The target is a bacterial acyl-CoA thioesterase.

Target sequence: MPRVFTHTFSVPEDAIDELGHVSNLKYLAWMQDIAIRHSSAQGWPVERYLEKGAVWVVRSHFITYLRPAFAGETITLQTWVAEFKQRSSSRRYRVRRDHDGRVLVEAETVWVYVERQNGRPCRIPDELRAAFEAVPTGSDASLRSPATVDDNVRPG

Starting minibinder sequence: MKKRVFIELFEFKGGVFLEVEYDGRTILLYSEEPTEDAFNRFLEKIKEYSPELAEEVKKFLKKYLK

Modelled complex:
């Protein structure tokens, strides 16, 4: 299973806002969806978290919109876990337009692992950590279409 | 040449969004709580991106810090 999870699709018309491009908030929905897909692919679907009595909740997002996207364009979303702490994890995302390879959006979400009953942060199980190979910030994690681009998750 | 900065803060369902437009780019930050700690985390993240922008956002956020 690759460390970087990829999802490619055509921008639907319903993602377009009054400014004529994909709305900024639509990307948050796509980010959540690809995170769920990645977790499921690694053997941690929502049902498994519920059986463990825990869930991930968002503490924060940091999203940079570099270029607009338009209906009918094919885009590729990539996501990976950048870091695991004891009770939280940072997940990164990169969105590229397929036809020109340009980066459209880069983002980071901090997720907190919490007990469902009380919402309190709790320790991330070792088996969960082992299911995801973290891609440290600043390392080049093969974040490309067919040719390698020397891109890291955006250093400041 | 001075770069234009647009900054907007709004609360939604107990959380807070900060939107910043700078140098042709848009940054969106979110925190689950509109606390001083959340605003400090926003500033640290923006500072990693652009120290100049962080100073402008800090001036803006002072209106909301008590």
């Amino acid at each position: 299973m690759p460390r970087v999870f990829t999802h490619t699709f055509s921008v639907p018309e319903d993602a377009i806002d009054e400014l004529g491009h994909v709305s900024n908030l639509k990307y948050l929905a796509w980010m959540q969806d690809i995170a769920i897909r990645h977790s499921s692919a690694q053997g941690w679907p929502v049902e498994r978290y519920l059986e463990k009595g825990a869930v991930w909740v968002v503490r924060s997002h940091f999203i940079t919109y570099l270029r607009p996207a338009f209906a009918g364009e094919t885009i590729t979303l990539q996501t990976w876990v950048a870091e695991f702490k004891q009770r939280s994890s940072s997940r990164r995302y990169r969105v590229r337009r397929d036809h020109d390879g340009r980066v459209l959006v880069e983002a980071e979400t901090v997720w907190v692992y919490v007990e469902r009953q009380n919402g309190r942060p709790c320790r991330i199980p070792d088996e969960l950590r082992a299911a995801f190979e973290a891609v440290p910030t600043g390392s080049d994690a093969s974040l490309r279409s067919p040719a390698t681009v020397d891109d890291n998750v955006r250093p400041g | 040449m001075k770069k234009r900065v647009f900054i907007e803060l709004f609360e939604f369902k107990g959380g807070v969004f900060l939107e910043v437009e700078y140098d042709g780019r848009t940054i969106l930050l979110y925190s689950e709580e509109p606390t001083e700690d959340a605003f400090n985390r926003f500033l640290e993240k923006i500072k990693e991106y652009s120290p100049e922008l962080a100073e402008e956002v800090k001036k803006f956020l002072k209106k909301y810090l008590k």

All structures and outcomes described here come from computation, and none has been measured in the laboratory.

The first variant, L28K, is expected to reduce affinity sharply. In the starting design, binder L28 lies in the third strand, makes a backbone hydrogen bond with target I63 and rests against target I63 and Y65. With lysine, the binder cannot be placed reliably, possibly because a charge is poorly accommodated among these largely nonpolar side chains.

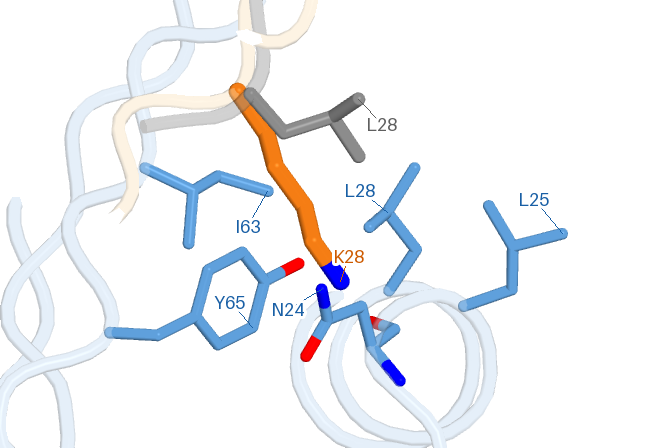
L28K overlaid on the earlier design's pose near target L28, I63 and Y65, with the old side chain gray, the new one orange and target residues blue. These views use one predicted model apiece and draw its polar contacts as dashes; the text goes by what most predictions agree on, which may be fewer bonds.

L28F also comes out far behind the starting design in the prediction, again without a dependable binding mode. Phenylalanine is hydrophobic like leucine, which suggests that the site beside target I63 and Y65 selects for size and shape as well.

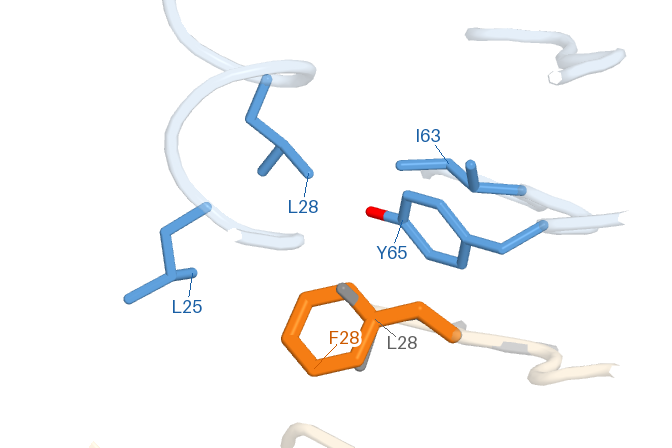
L28F beside target L25, L28, I63 and Y65.

The L29A variant is expected to be a much weaker binder. Binder L29, next along the strand, lies against target F62, and with alanine the modelled complex becomes uncertain. In this background, the shorter side chain may leave the aromatic ring too little cover.

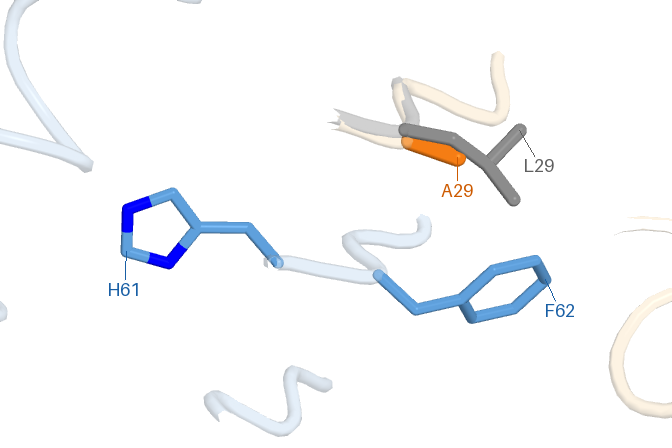
L29A beside target H61 and F62.

F12G/L29A/E44K comes out behind in the prediction. Binder A29 still reaches target F62, while binder I46 and Y49 gain contacts with target F62 and T64, respectively. Positions 12 and 44, in the binder's first strand and first helix, have no consistent target contact before or after. The deficit is smaller than with L29A alone, so the effect of alanine seems to depend on the surrounding sequence.

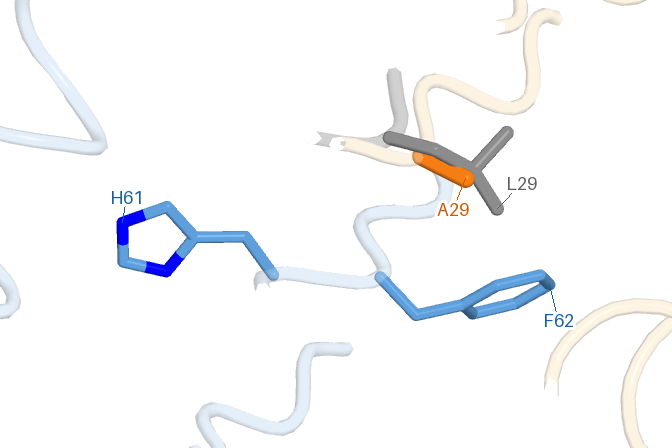
L29A, from F12G/L29A/E44K, beside target H61 and F62.

E32S is expected to enhance affinity and replaces the starting design as the incumbent. In the loop after the binder's third strand, serine keeps the backbone hydrogen bond with target R59 but loses glutamate's packing against it. The contacts do not explain the gain, although a small polar residue may fit more easily at the end of the paired strands.

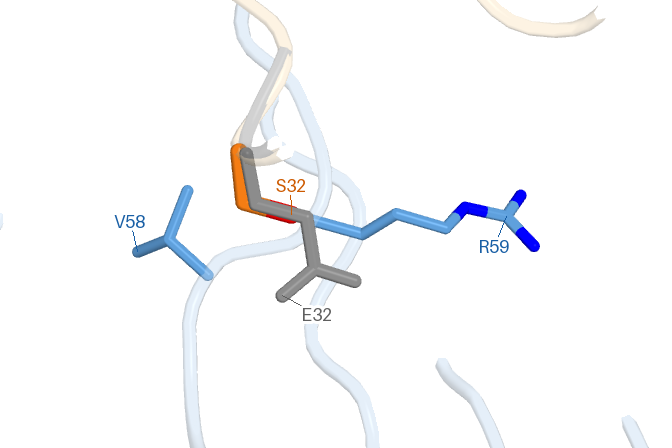
E32S beside target V58 and R59.

With L28V/L29Q/R41K, the prediction falls far behind the incumbent. Binder V28 retains the backbone bond to target I63 and the contact with Y65, but no longer packs against I63. Binder Q29 only grazes target S60, H61 and F62, and binder F42 and I46 now meet F62. In the first helix, K41 lacks arginine's close approach to the like-charged target R59. Poorer nonpolar packing along the strand is a plausible cause, but no substitution is isolated.

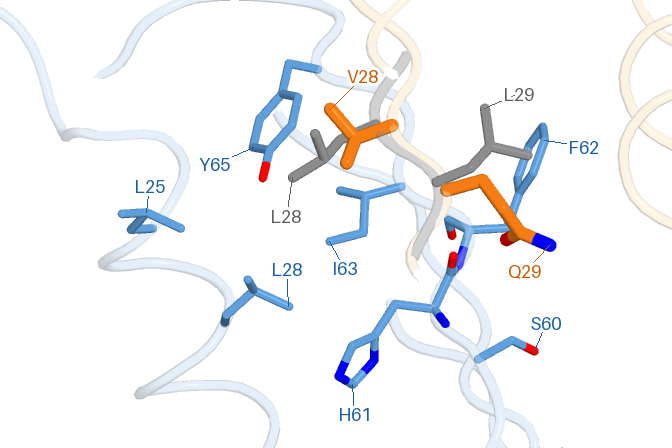
L28V and L29Q with target S60, H61, F62, I63 and Y65.

F17W is expected to reduce affinity. Both aromatic residues reach from the binder's second strand to the helical target residue L28, and binder Y30 gains a contact with target R59. Since no contact is lost, the cause is unclear; the larger indole may simply fit less well.

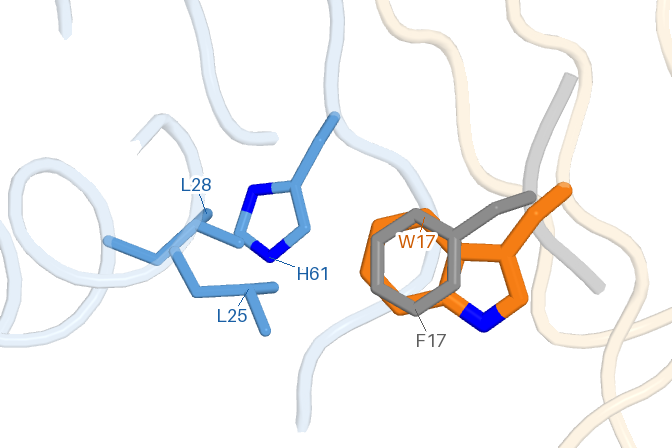
F17W beside target L25, L28 and H61.

K62E leaves predicted affinity about the same and is not retained. This position in the binder's second helix makes no persistent target contact with either charge. Elsewhere, binder R25 loses its contact with target L66 at no evident cost.

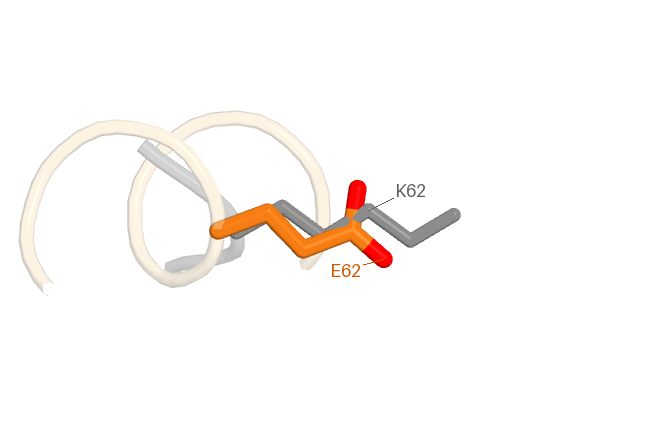
K62E, with no target residue near enough to be drawn.

The R4P/L29A/S31L variant is expected to be a stronger binder and becomes the incumbent. Binder A29 only brushes target H61 and F62, while F42 in the first helix now packs against F62. Binder S32 adds hydrogen bonds to the backbone of target V58 and R59. Binder position 31 remains marginal to target R59 and S60, and loop position 4 has no regular target contact. The helix may take over some of leucine's role while serine secures the strand end, but the gain belongs to the combination.

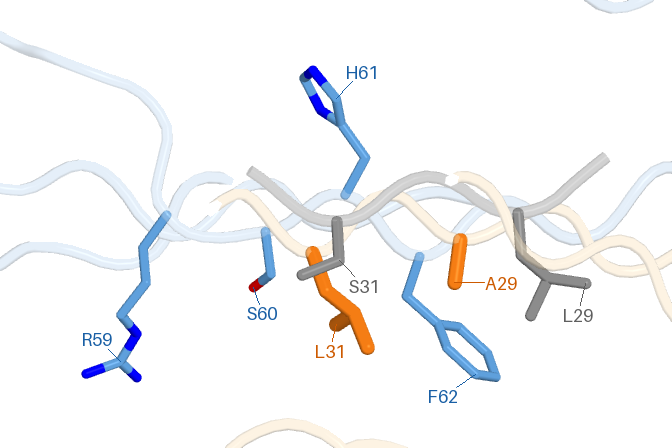
L29A and S31L with target R59, S60, H61 and F62.

I27A comes out behind the new incumbent in the prediction. Both residues contact target F62 from the binder's third strand, but a lone methyl group presumably covers less of the ring than isoleucine does.

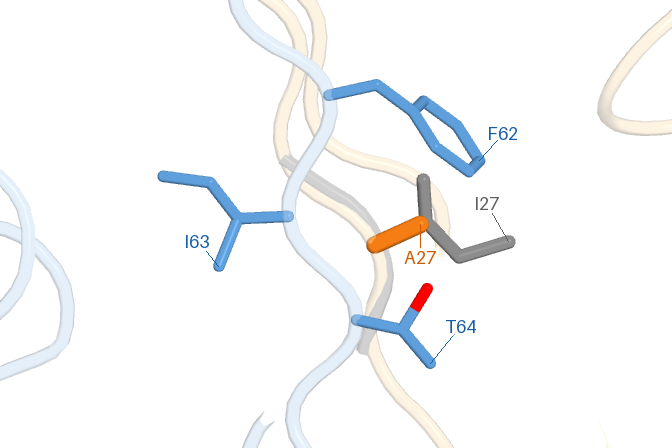
I27A beside target F62, I63 and T64.

A weaker binder is expected from E19K/R41K/K45I. Binder K45, in the first helix, lies against target F62 and forms a salt bridge with E108, although it is also near the positive R92. Isoleucine keeps only the F62 contact, and neighboring binder I46 loses its own. Binder K41 avoids target R59, and position 19 still only skims target N24. The lost salt bridge and packing may outweigh the relief of repulsion, though the substitutions are not separated.

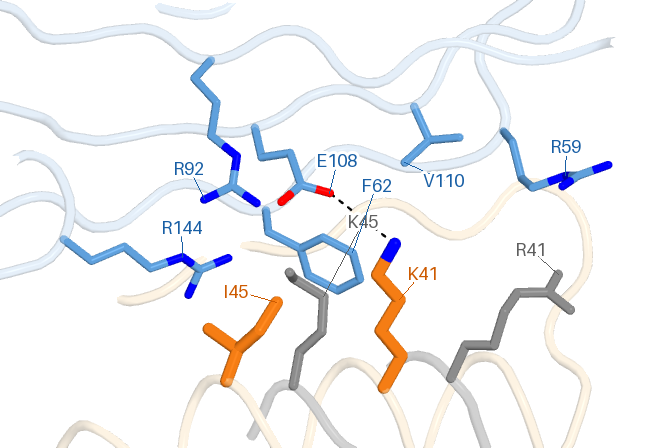
K45I and R41K with target R59, F62, R92 and E108.

E19F/G24L/Y30R is expected to reduce affinity greatly and yields no reliable complex. In the incumbent, binder Y30 rests against target V58 and H61 and makes a backbone hydrogen bond with H61, whereas binder E19 and G24 have little or no target contact. Exchanging the ring for a charged chain is a likely contributor, but losing a loop glycine could also disturb the binder's fold.

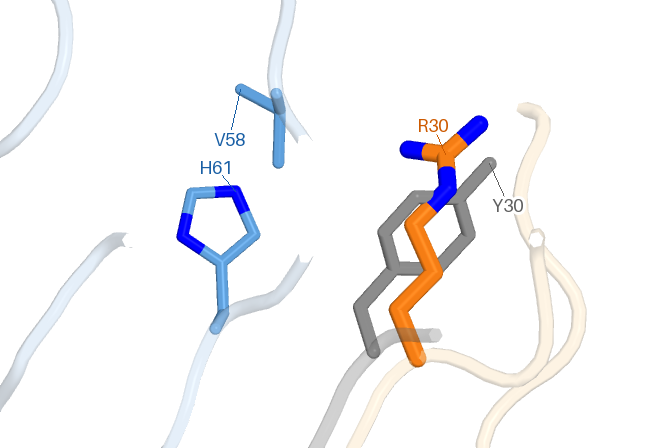
Y30R overlaid on the earlier design's pose near target V58 and H61.

Y30T on its own comes out far behind in the prediction. Threonine preserves the backbone bond and packing with target H61 and adds a hydrogen bond to that residue's backbone. However, it loses target V58, and binder F17 loses target L28. The added bond apparently cannot replace the broad surface of the tyrosine ring.

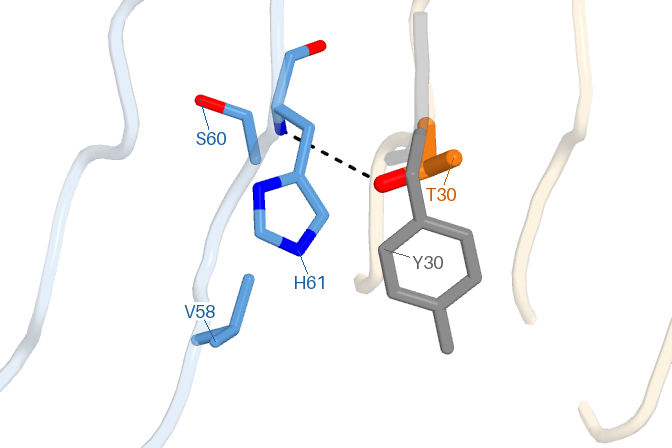
Y30T beside target V58, S60 and H61.

No appreciable change in affinity is expected from R41E, and the incumbent stands. Reversing this binder charge turns a potentially repulsive approach to target R59 into a salt bridge. The pair may be too exposed to water to contribute much.

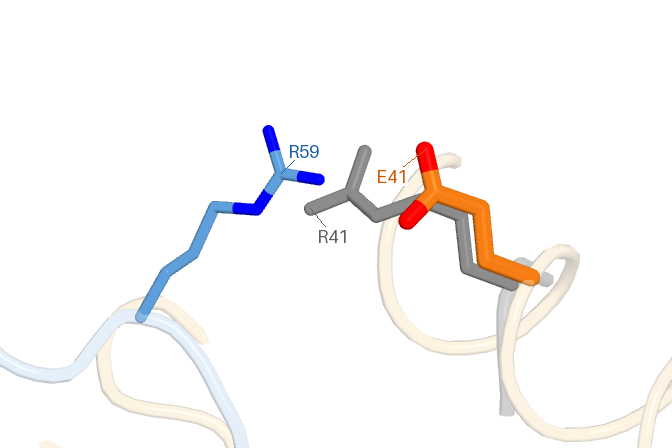
R41E beside target R59.

I27V comes out about level in the prediction and is not carried forward. Valine keeps the contact with target F62. Together with the alanine result, this suggests that a branched nonpolar side chain suffices at binder position 27, even when one carbon shorter.

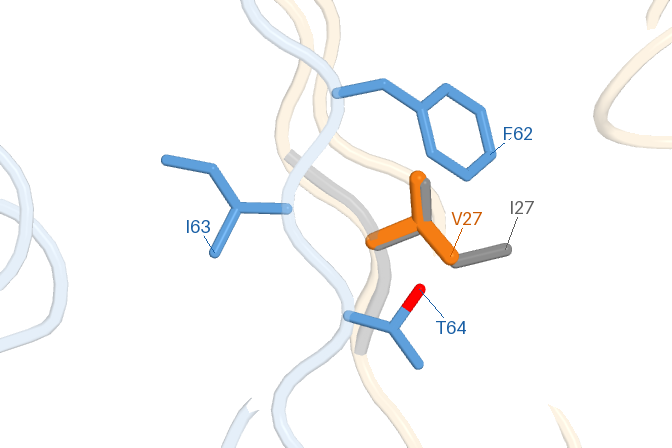
I27V beside target F62, I63 and T64.

The R25I/A29F/F42W variant is expected to be a far weaker binder. Binder I25 keeps the contact with target loop residue L66, and binder E19 gains a hydrogen bond to target N24. Binder F29 now presses against target F62, while W42 loses the contact that phenylalanine made there. The enlarged rings may compete for space, although their individual effects are unknown.

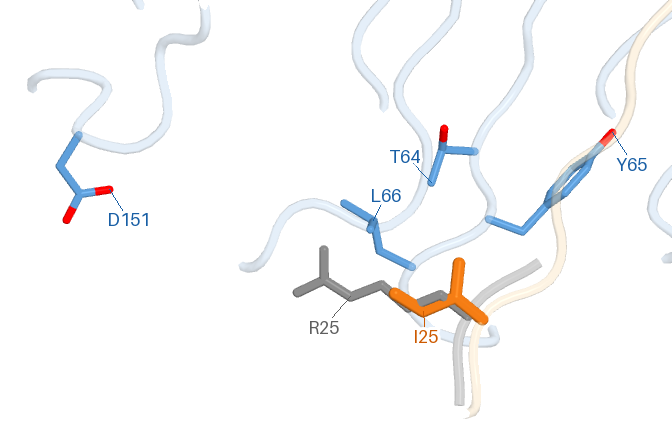
R25I beside target T64, Y65 and L66.

F42V is expected to enhance affinity, and this variant becomes the incumbent. Like phenylalanine, valine reaches target F62 from the binder's first helix. With the contacts unchanged, the explanation is tentative: a compact side chain may let the helix settle more comfortably around the ring.

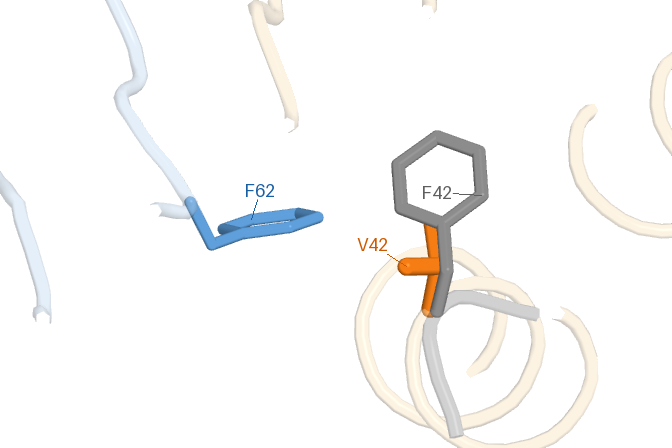
F42V beside target F62.

Restoring leucine through A29L is expected to reduce affinity. Binder L29 packs against target F62 where alanine was marginal, and binder R41 gains a contact with target R59, but binder V42 loses F62. Leucine, favored over alanine in the starting design, appears here to displace the helix contact, and alanine is kept.

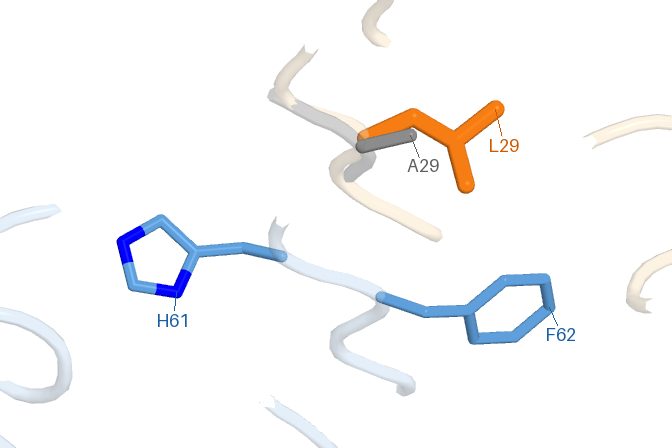
A29L beside target H61 and F62.

The best design overall carries R4P/L29A/S31L/E32S/F42V. It has a confidently modelled interface and is expected to be a much stronger binder than the starting design.

Final sequence: MKKPVFIELFEFKGGVFLEVEYDGRTILAYLSEPTEDAFNRVLEKIKEYSPELAEEVKKFLKKYLK

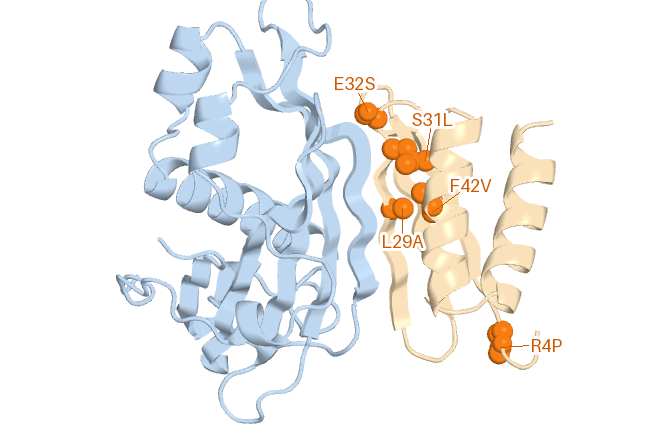
The final complex, with the target pale blue, the binder pale orange and side chains that differ from the start shown as orange spheres.

Against this target, the predictions favor a binder strand that pairs with the target's strand, through backbone hydrogen bonds from binder T26, L28, Y30 and S32 to target Y65, I63, H61 and R59, respectively. Binder position 28 does best with leucine against target I63 and Y65, and position 30 with tyrosine across target V58 and H61. Serine is preferred to glutamate at binder position 32, and phenylalanine to tryptophan at position 17, which faces target L28.

Target F62 is best surrounded by moderately sized aliphatic groups: isoleucine or valine at binder position 27, valine at 42, I46, and the chain of K45, which also pairs with target E108. Binder position 29 depends on context, with alanine favored only in designs that also carry R4P, S31L and E32S. The predictions argue against lysine or phenylalanine at binder position 28, removal of the ring at 30, alanine at 27 and, more tentatively, added bulk around target F62. They show no clear benefit from reversing the charge at binder position 41 or 62.